User: The target is a bacterial ArsR family transcriptional regulator.

Target sequence: MMDRSQVEKISKALADETRLMIFEAISGKAEMNCGEIVELRGITPATVSHHLKILQEAGLIECHRSGQFVYSSALRNTIKEYTRALSRMARGGKSSSSRRVSMRGH

Starting minibinder: QSDSELAKEFFKALIDLLKFFKRKNPEKAKETDALIESLKAEEEIAKALAEAEARAGLPGQGRAPAYFVFALHALRRVMLFLSQ

In silico complex, binder last:
């Protein structure tokens, strides 16, 4: 279950227009290298690297180095968990889980 | 779970969050309602675009589905609104 620190980190990561557009582009592909992102936004490699780091630290993407290139791919499960966390917040934090935990003593 | 189902849940979560915010901040009810109505209108546009893409065979060619893209932009608008 996603904690509030992670929810805040994701929200801040997606509040920037350029960073949102980068994440949008990555989400449309299995993976995307940094050169493709530079061409897409017409921004410097250093600026792209900055945005990718923020997205990675928020858990929205994973990055892998292959040779000279860094490849990024979207982590859809993070968005699913984030959506569930927003829904819980909208209900005032109460959760009527259909699954009960019957364990005692811990 | 498809991207369309996730996007639908995402829009619902955002709207429900705004309704919760409205209850806690009644002095902002007018602005909050305006944003809720705007998101509902945007979701309808997103659904129509997604249906058109499906009929034309366009989605999945290295692009995220329109419905999902609209949900992300709706998120940004909501987060900026709540941070004011």
């Amino acid at each position: 279950m996603m904690d509030r620190s992670q929810v805040e980190k994701i929200s801040k990561a997606l509040a920037d227009e350029t960073r949102l557009m980068i994440f949008e582009a990555i989400s449309g592909k299995a993976e995307m290298n940094c050169g493709e992102i530079v061409e897409l936004r017409g921004i410097t490699p250093a600026t792209v690297s900055h945005h990718l780091k923020i997205l990675q630290e928020a858990g929205l993407i994973e990055c892998h180095r292959s040779g000279q290139f860094v490849y990024s791919s979207a982590l859809r499960n993070t968005i699913k968990e984030y959506t569930r966390a927003l829904s819980r917040m909208a209900r005032g934090g109460k959760s009527s889980s259909s699954r009960r935990v019957s364990m005692r003593g811990h | 779970q498809s991207d369309s189902e996730l996007a639908k849940e995402f829009f619902k979560a955002l709207i429900d969050l705004l309704k919760f915010f409205k209850r806690k901040n009644p002095e902002k009810a007018k602005e909050t309602d305006a944003l809720i109505e705007s998101l509902k209108a945007e979701e309808e546009i997103a659904k129509a675009l997604a249906e058109a893409e499906a009929r034309a065979g366009l989605p999945g060619q290295g692009r995220a589905p329109a419905y999902f893209v609209f949900a992300l932009h709706a998120l940004r608008r909501v987060m900026l609104f709540l941070s004011q």

Model: Every structure and change in binding described here is computed, not measured.

User: What happens to affinity when the binder's Phe20 is changed to Glu?

Model: Predicted affinity falls. Phe20, in helix 1, rests against the target's Ala90 and Gly92, whereas Glu finds no lasting partner and the binder shifts. A carboxylate probably makes a poor cover for this small, uncharged patch.

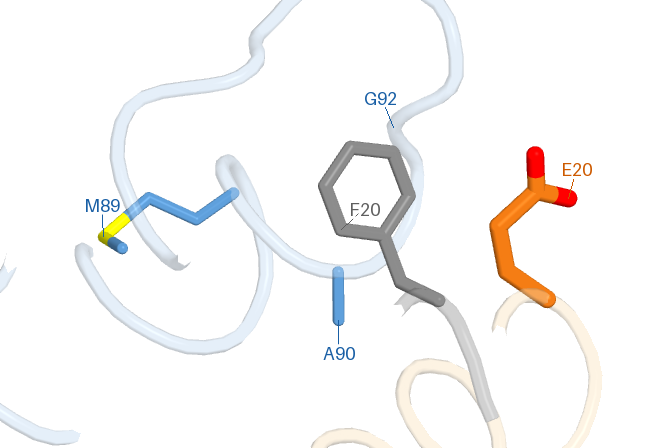
Phe20 to Glu near target Met89, Ala90 and Gly92, with the old side chain gray, the new orange and target residues blue. Here and below, any dashes link polar atoms that lie close in one sampled model; the discussion ignores those that don't recur across predictions.

User: Is Leu6 to Val affinity-enhancing, affinity-reducing or neutral?

Model: Strongly affinity-reducing, by prediction. Leu6, in helix 1, touches the target's Ile79 and Lys80; Val keeps only Lys80, suggesting too little hydrophobic reach. The binder's Arg76 also trades a hydrogen bond to target Ala15 for a salt bridge with Glu17.

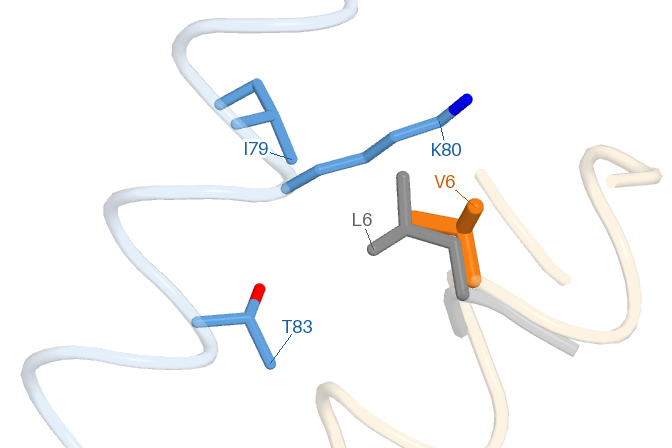
Leu6 to Val beside target Ile79, Lys80 and Thr83.

User: Any binding benefit from Val69 to Lys with Leu72 to Arg?

Model: None; the pair is a major predicted liability. In the parent, both helix 3 residues meet the target's Glu24, and Leu72 also covers Leu20 and Phe23. The mutant cannot be placed reliably. Positive charges might suit Glu24, but plausibly cost more in lost hydrophobic packing.

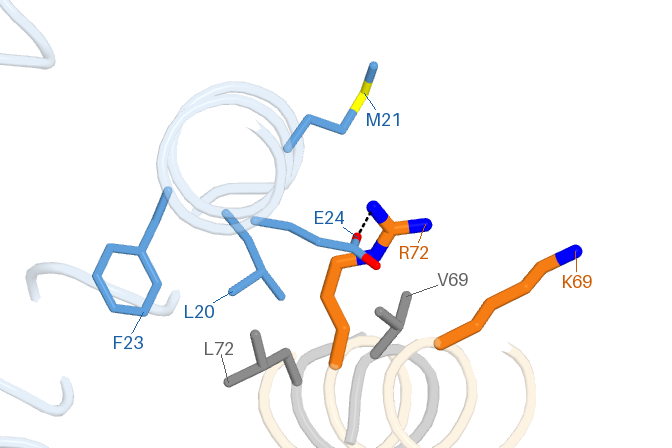
Val69 to Lys and Leu72 to Arg near target Leu20, Met21, Phe23 and Glu24.

User: Does combining Phe10 to Gln, Asp16 to Tyr and Phe68 to Trp reduce binding?

Model: Yes, predicted binding drops sharply, leaving no dependable pose. Phe10 lies against the target's Tyr82 and Thr83, while Asp16 and Phe68 only graze the target. Polar Gln may weaken that packing, but any of the three edits could be responsible.

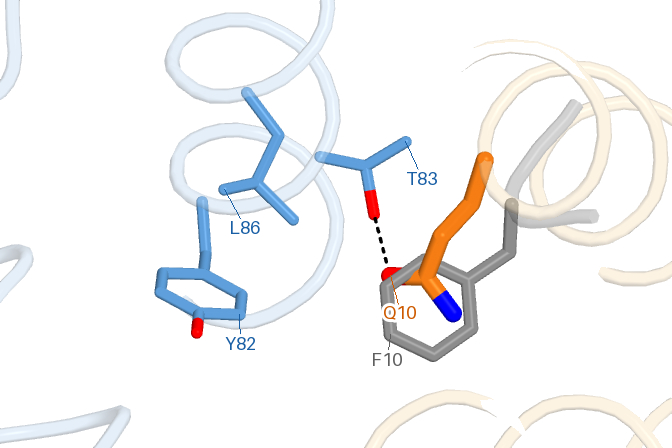
Phe10 to Gln beside target Tyr82, Thr83 and Leu86.

User: Is the interaction likely to be reinforced by Asp16 to Asn alone?

Model: No, it is likely to be badly undermined, and the modelled placement becomes uncertain. Asp16, in helix 1, just brushes the target's Ala90, so the contacts don't explain why removing its charge costs so much.

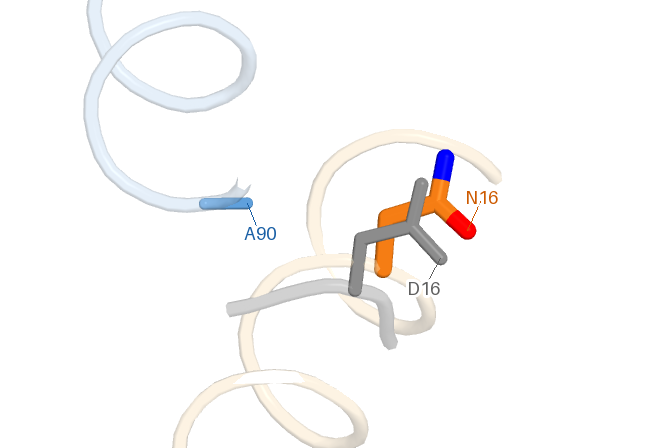
Asp16 to Asn near target Ala90.

User: What's the effect of Leu6 to Lys, Gly62 to Ala and Leu72 to Ile?

Model: Negative, and heavily so in the prediction. Lys6 loses leucine's contacts with the target's Ile79 and Lys80, perhaps repelled by that lysine. Ile72 leaves target Leu20 and picks up Ser27 and Ile79, while loop residue 62 stays peripheral. The binder shifts, and its Asp3 loses a salt bridge to target Arg76.

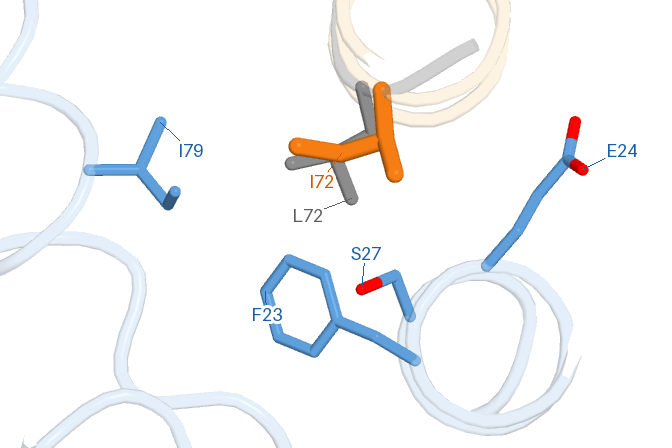
Leu72 to Ile near target Phe23, Glu24, Ser27 and Ile79, with the old binder laid onto the new pose.

User: How does affinity respond to Leu6 to Val, Phe10 to His and Leu17 to Trp?

Model: Predicted affinity falls steeply, and no convincing complex forms. These edits alter a hydrophobic stripe on helix 1 that runs along the target from Ile79 to Ala90, where Leu17 sits. Val6 is already damaging alone, so this says little about His or Trp.

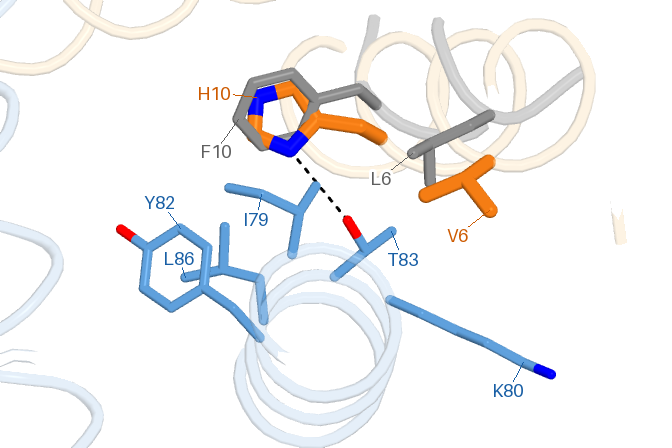
Phe10 to His and Leu6 to Val near target Ile79, Lys80, Tyr82, Thr83 and Leu86.

User: How would you classify Glu9 to Asp?

Model: Affinity-enhancing, by prediction, so this mutant becomes the parent. The helix 1 side chain shortens but keeps its charge, and either version only skims the target's Thr83. The contacts offer no explanation for the gain.

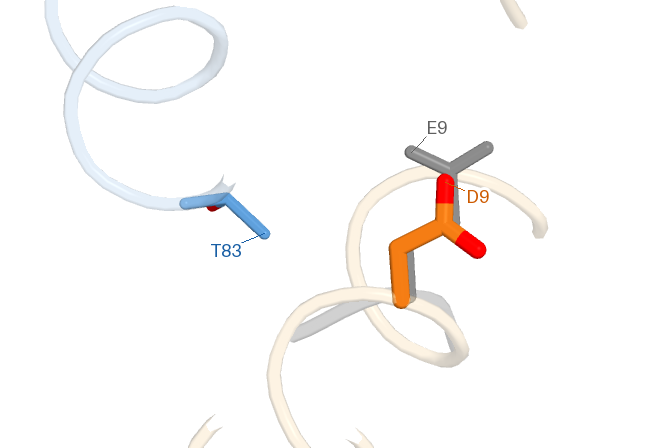
Glu9 to Asp near target Thr83.

User: Is there any benefit from Phe20 to Tyr, Ala64 to Pro and Leu75 to Ala?

Model: Yes, a predicted benefit, and all three pass into the parent. Tyr20 keeps an aromatic ring on the target's Ala90 and Gly92. Pro64 extends the loop's contact from target Ser27 to Glu24 and Gly28, and may stiffen the loop. Ala75, in helix 3, gives up most of leucine's packing on target Leu14 and Tyr82. No single edit can take the credit.

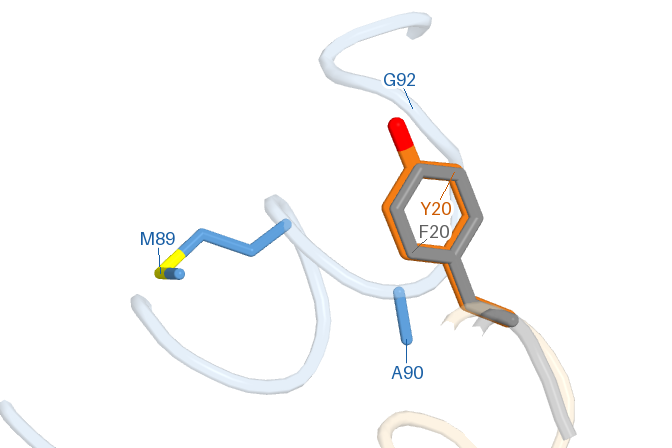
Phe20 to Tyr beside target Met89, Ala90 and Gly92.

User: Do Leu14 to Met and Arg76 to Ile reduce binding?

Model: Yes, drastically in the prediction, with no trustworthy pose. The binder's Leu14 hardly reaches the target, but its Arg76, in helix 3, stretches across target Ala15, Glu17 and Leu20. Losing that long, positive side chain near a glutamate is the likelier cause, though it isn't isolated.

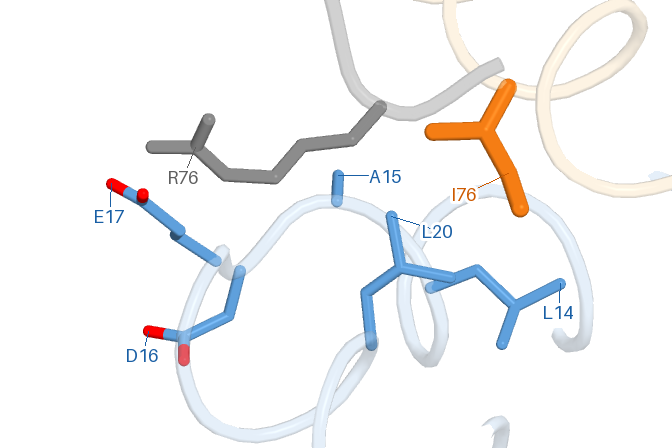
Arg76 to Ile near target Leu14, Ala15, Asp16, Glu17 and Leu20.

User: Are Leu72 to Gln, Ala75 to Met and Leu80 to Tyr likely to reinforce the interaction?

Model: No, they are expected to undermine it severely, and the binder has no clear placement. In the parent, Leu72 covers the target's Leu20 and Phe23, Ala75 grazes Leu14, and Leu80 meets Ala15. Added polarity at 72 or added bulk at the other two could unseat helix 3.

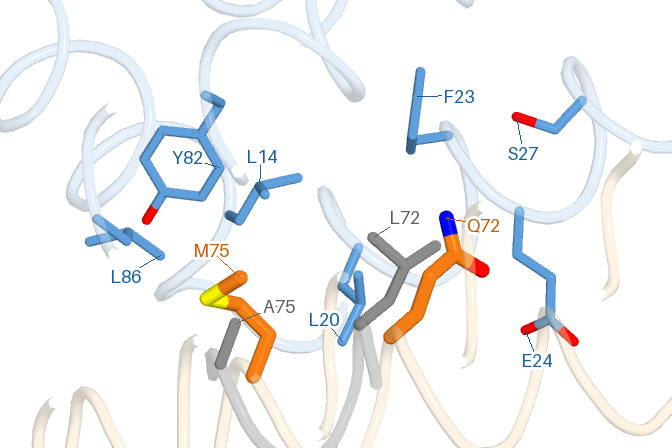
Leu72 to Gln and Ala75 to Met near target Leu14, Leu20, Phe23, Glu24, Tyr82 and Leu86.

User: What's the effect of Leu6 to Ser with Tyr20 to Met?

Model: Negative, by a wide predicted margin. Small, polar Ser6 loses the target's Ile79 and scarcely reaches Lys80. Met20 keeps target Ala90 but exchanges Gly92 for Met89. The loss echoes the shortening to Val6, although Met20 may contribute.

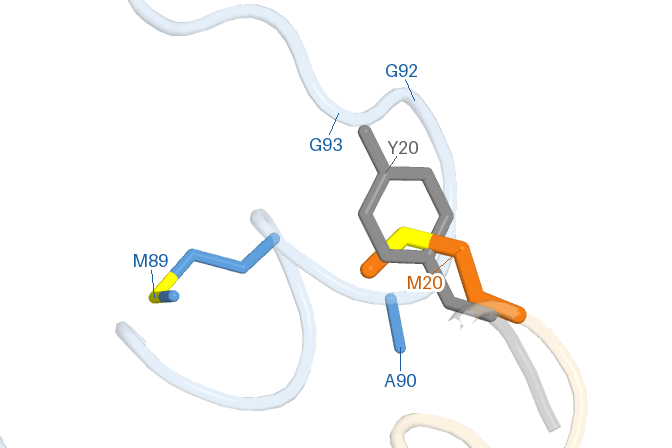
Tyr20 to Met beside target Met89, Ala90, Gly92 and Gly93.

User: What happens to affinity with Asp3 to Ser, Leu6 to Ala and Met79 to Glu?

Model: Predicted affinity plunges, and the pose is unreliable. The edits remove the charge that pairs with the target's Arg76, trim the side chain on Ile79 and Lys80, and put a charge where methionine nestles against target Ser11 and Leu86. Each could plausibly hurt.

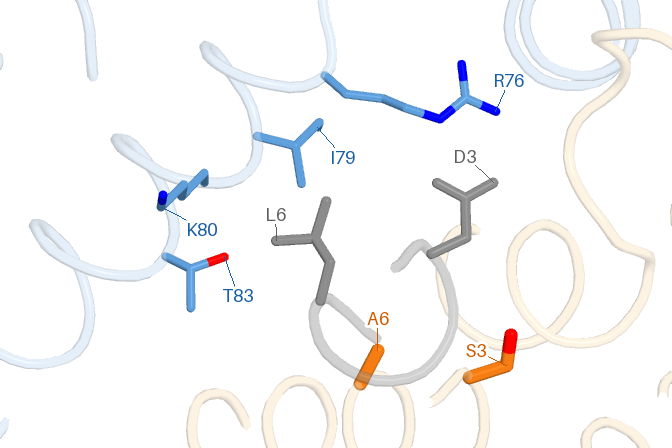
Leu6 to Ala and Asp3 to Ser near target Arg76, Ile79, Lys80 and Thr83, with the mutant laid onto the parent's pose.

User: Does Tyr20 to Lys count as enhancing, reducing or neutral?

Model: Affinity-reducing, as modelled. Lys keeps the target's Ala90 and hydrogen-bonds to the backbone of Met89, but loses Gly92. As with Glu, a flexible charged chain seems to serve this patch less well than a flat ring, even with a new hydrogen bond.

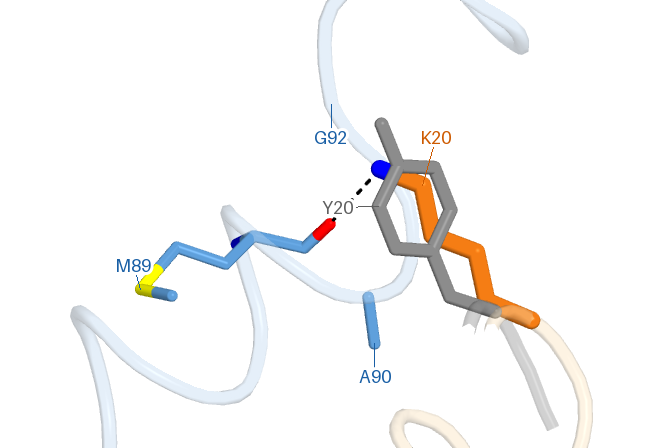
Tyr20 to Lys beside target Met89, Ala90 and Gly92.

User: Any binding benefit from Ala13 to Pro?

Model: None; it is a serious predicted liability, with no settled pose. Ala13 sits within helix 1, against the target's Thr83. Proline cannot donate the backbone hydrogen bond a helix needs, so it probably distorts this binding face.

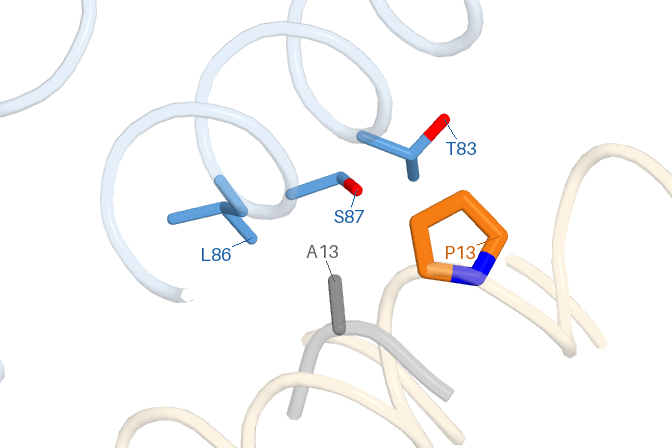
Ala13 to Pro near target Thr83, Leu86 and Ser87.

User: Does Phe10 to Leu with Phe81 to Tyr reduce binding?

Model: No, predicted binding increases, making this the parent. Phe10 touches the target's Ile79 and Tyr82, while Leu10 settles on Thr83. Residue 81, in helix 3, has no stable target contact either way. The binder's Ala13 gains target Ser87, and its Arg76 hydrogen-bonds to target Ala15's backbone. A smaller hydrophobe may seat the helices better, though Tyr81 could help indirectly.

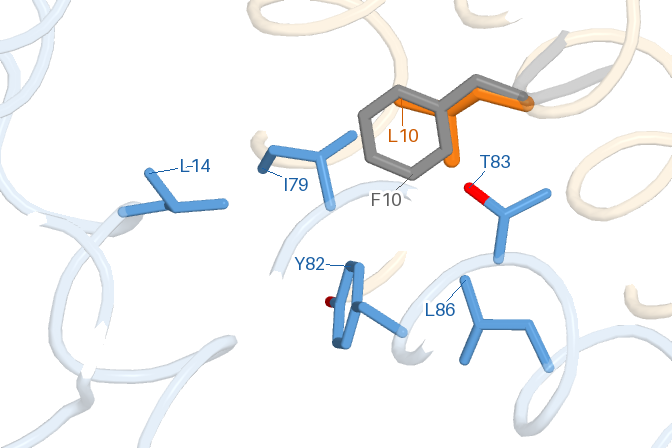
Phe10 to Leu near target Leu14, Ile79, Tyr82, Thr83 and Leu86.

User: Is Arg63 to Asp likely to reinforce the interaction?

Model: No, predicted binding is left about as is, and the parent stays. Either loop residue just brushes the target's Gly28, which may explain why reversing the charge matters little.

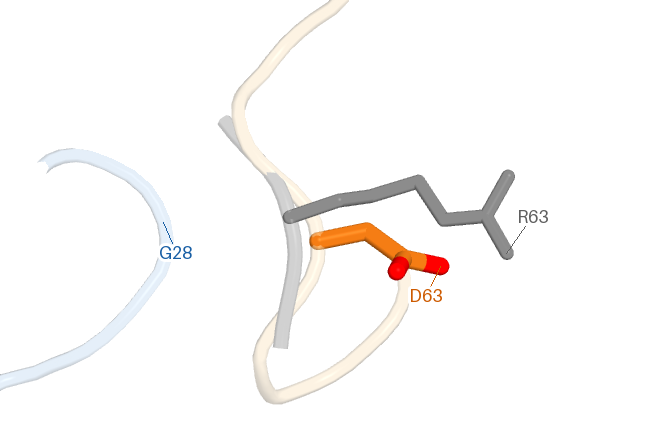
Arg63 to Asp near target Gly28.

User: What's the effect of Leu10 to Gln with Leu72 to Lys?

Model: Strongly negative in the prediction, with no credible pose. One leucine rests on the target's Thr83, the other on Leu20 and Phe23. Polar replacements probably weaken the hydrophobic grip of both helices, but their shares can't be separated.

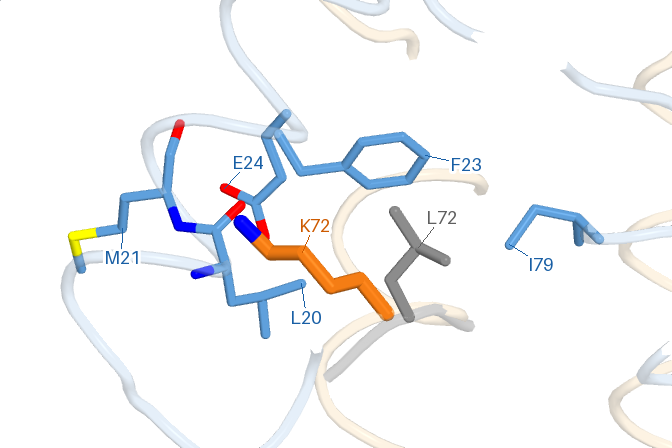
Leu72 to Lys near target Leu20, Met21, Phe23, Glu24 and Ile79, with the mutant laid onto the parent's pose.

User: What happens to affinity with Leu6 to Ile and Ala75 to Asn?

Model: Predicted affinity holds roughly steady, so neither edit is kept. Ile6 retains leucine's contacts with the target's Arg76 and Lys80 and adds Ile79. Asn75 hydrogen-bonds to target Tyr82, which alanine doesn't reach. The binder's Ala13 and Leu80 lose contacts, perhaps offsetting those gains.

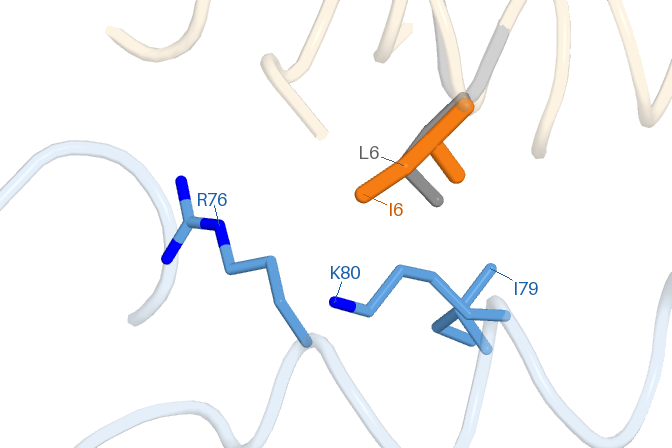
Leu6 to Ile beside target Arg76, Ile79 and Lys80.

User: Which design comes out best, and what does this target want?

Model: The best carries Glu9 to Asp, Phe10 to Leu, Phe20 to Tyr, Ala64 to Pro, Leu75 to Ala and Phe81 to Tyr. It is predicted to bind far better than the start, with a confidently modelled interface.

Its sequence: QSDSELAKDLFKALIDLLKYFKRKNPEKAKETDALIESLKAEEEIAKALAEAEARAGLPGQGRPPAYFVFALHAARRVMLYLSQ

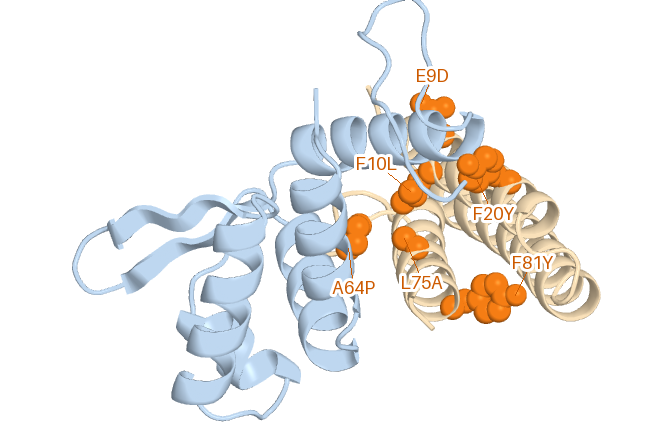
The final complex, target pale blue and binder pale orange, with side chains that differ from the start as orange spheres.

The predictions favor a hydrophobic stripe on binder helix 1: Leu or perhaps Ile at 6 against target Lys80, Leu10 on Thr83, Ala13 on Ser87, Leu17 on Met89 and Ala90, and an aromatic ring at 20 over Ala90 and Gly92. On helix 3, they favor keeping Leu72 on target Leu20 and Phe23, Met79 on Ser11 and Leu86, and Arg76 beside Ala15 and Glu17, though these are only edited in combinations. Binder Asp3 pairs with target Arg76, Pro64 packs against Ser27, and His73, never edited, hydrogen-bonds to Glu24.

The predictions also favor Asp at binder positions 9 and 16, for unclear reasons, and allow either charge at 63. They argue against a shorter side chain at 6, charge at 20, proline at 13 and, less certainly, polar residues at 10 or 72.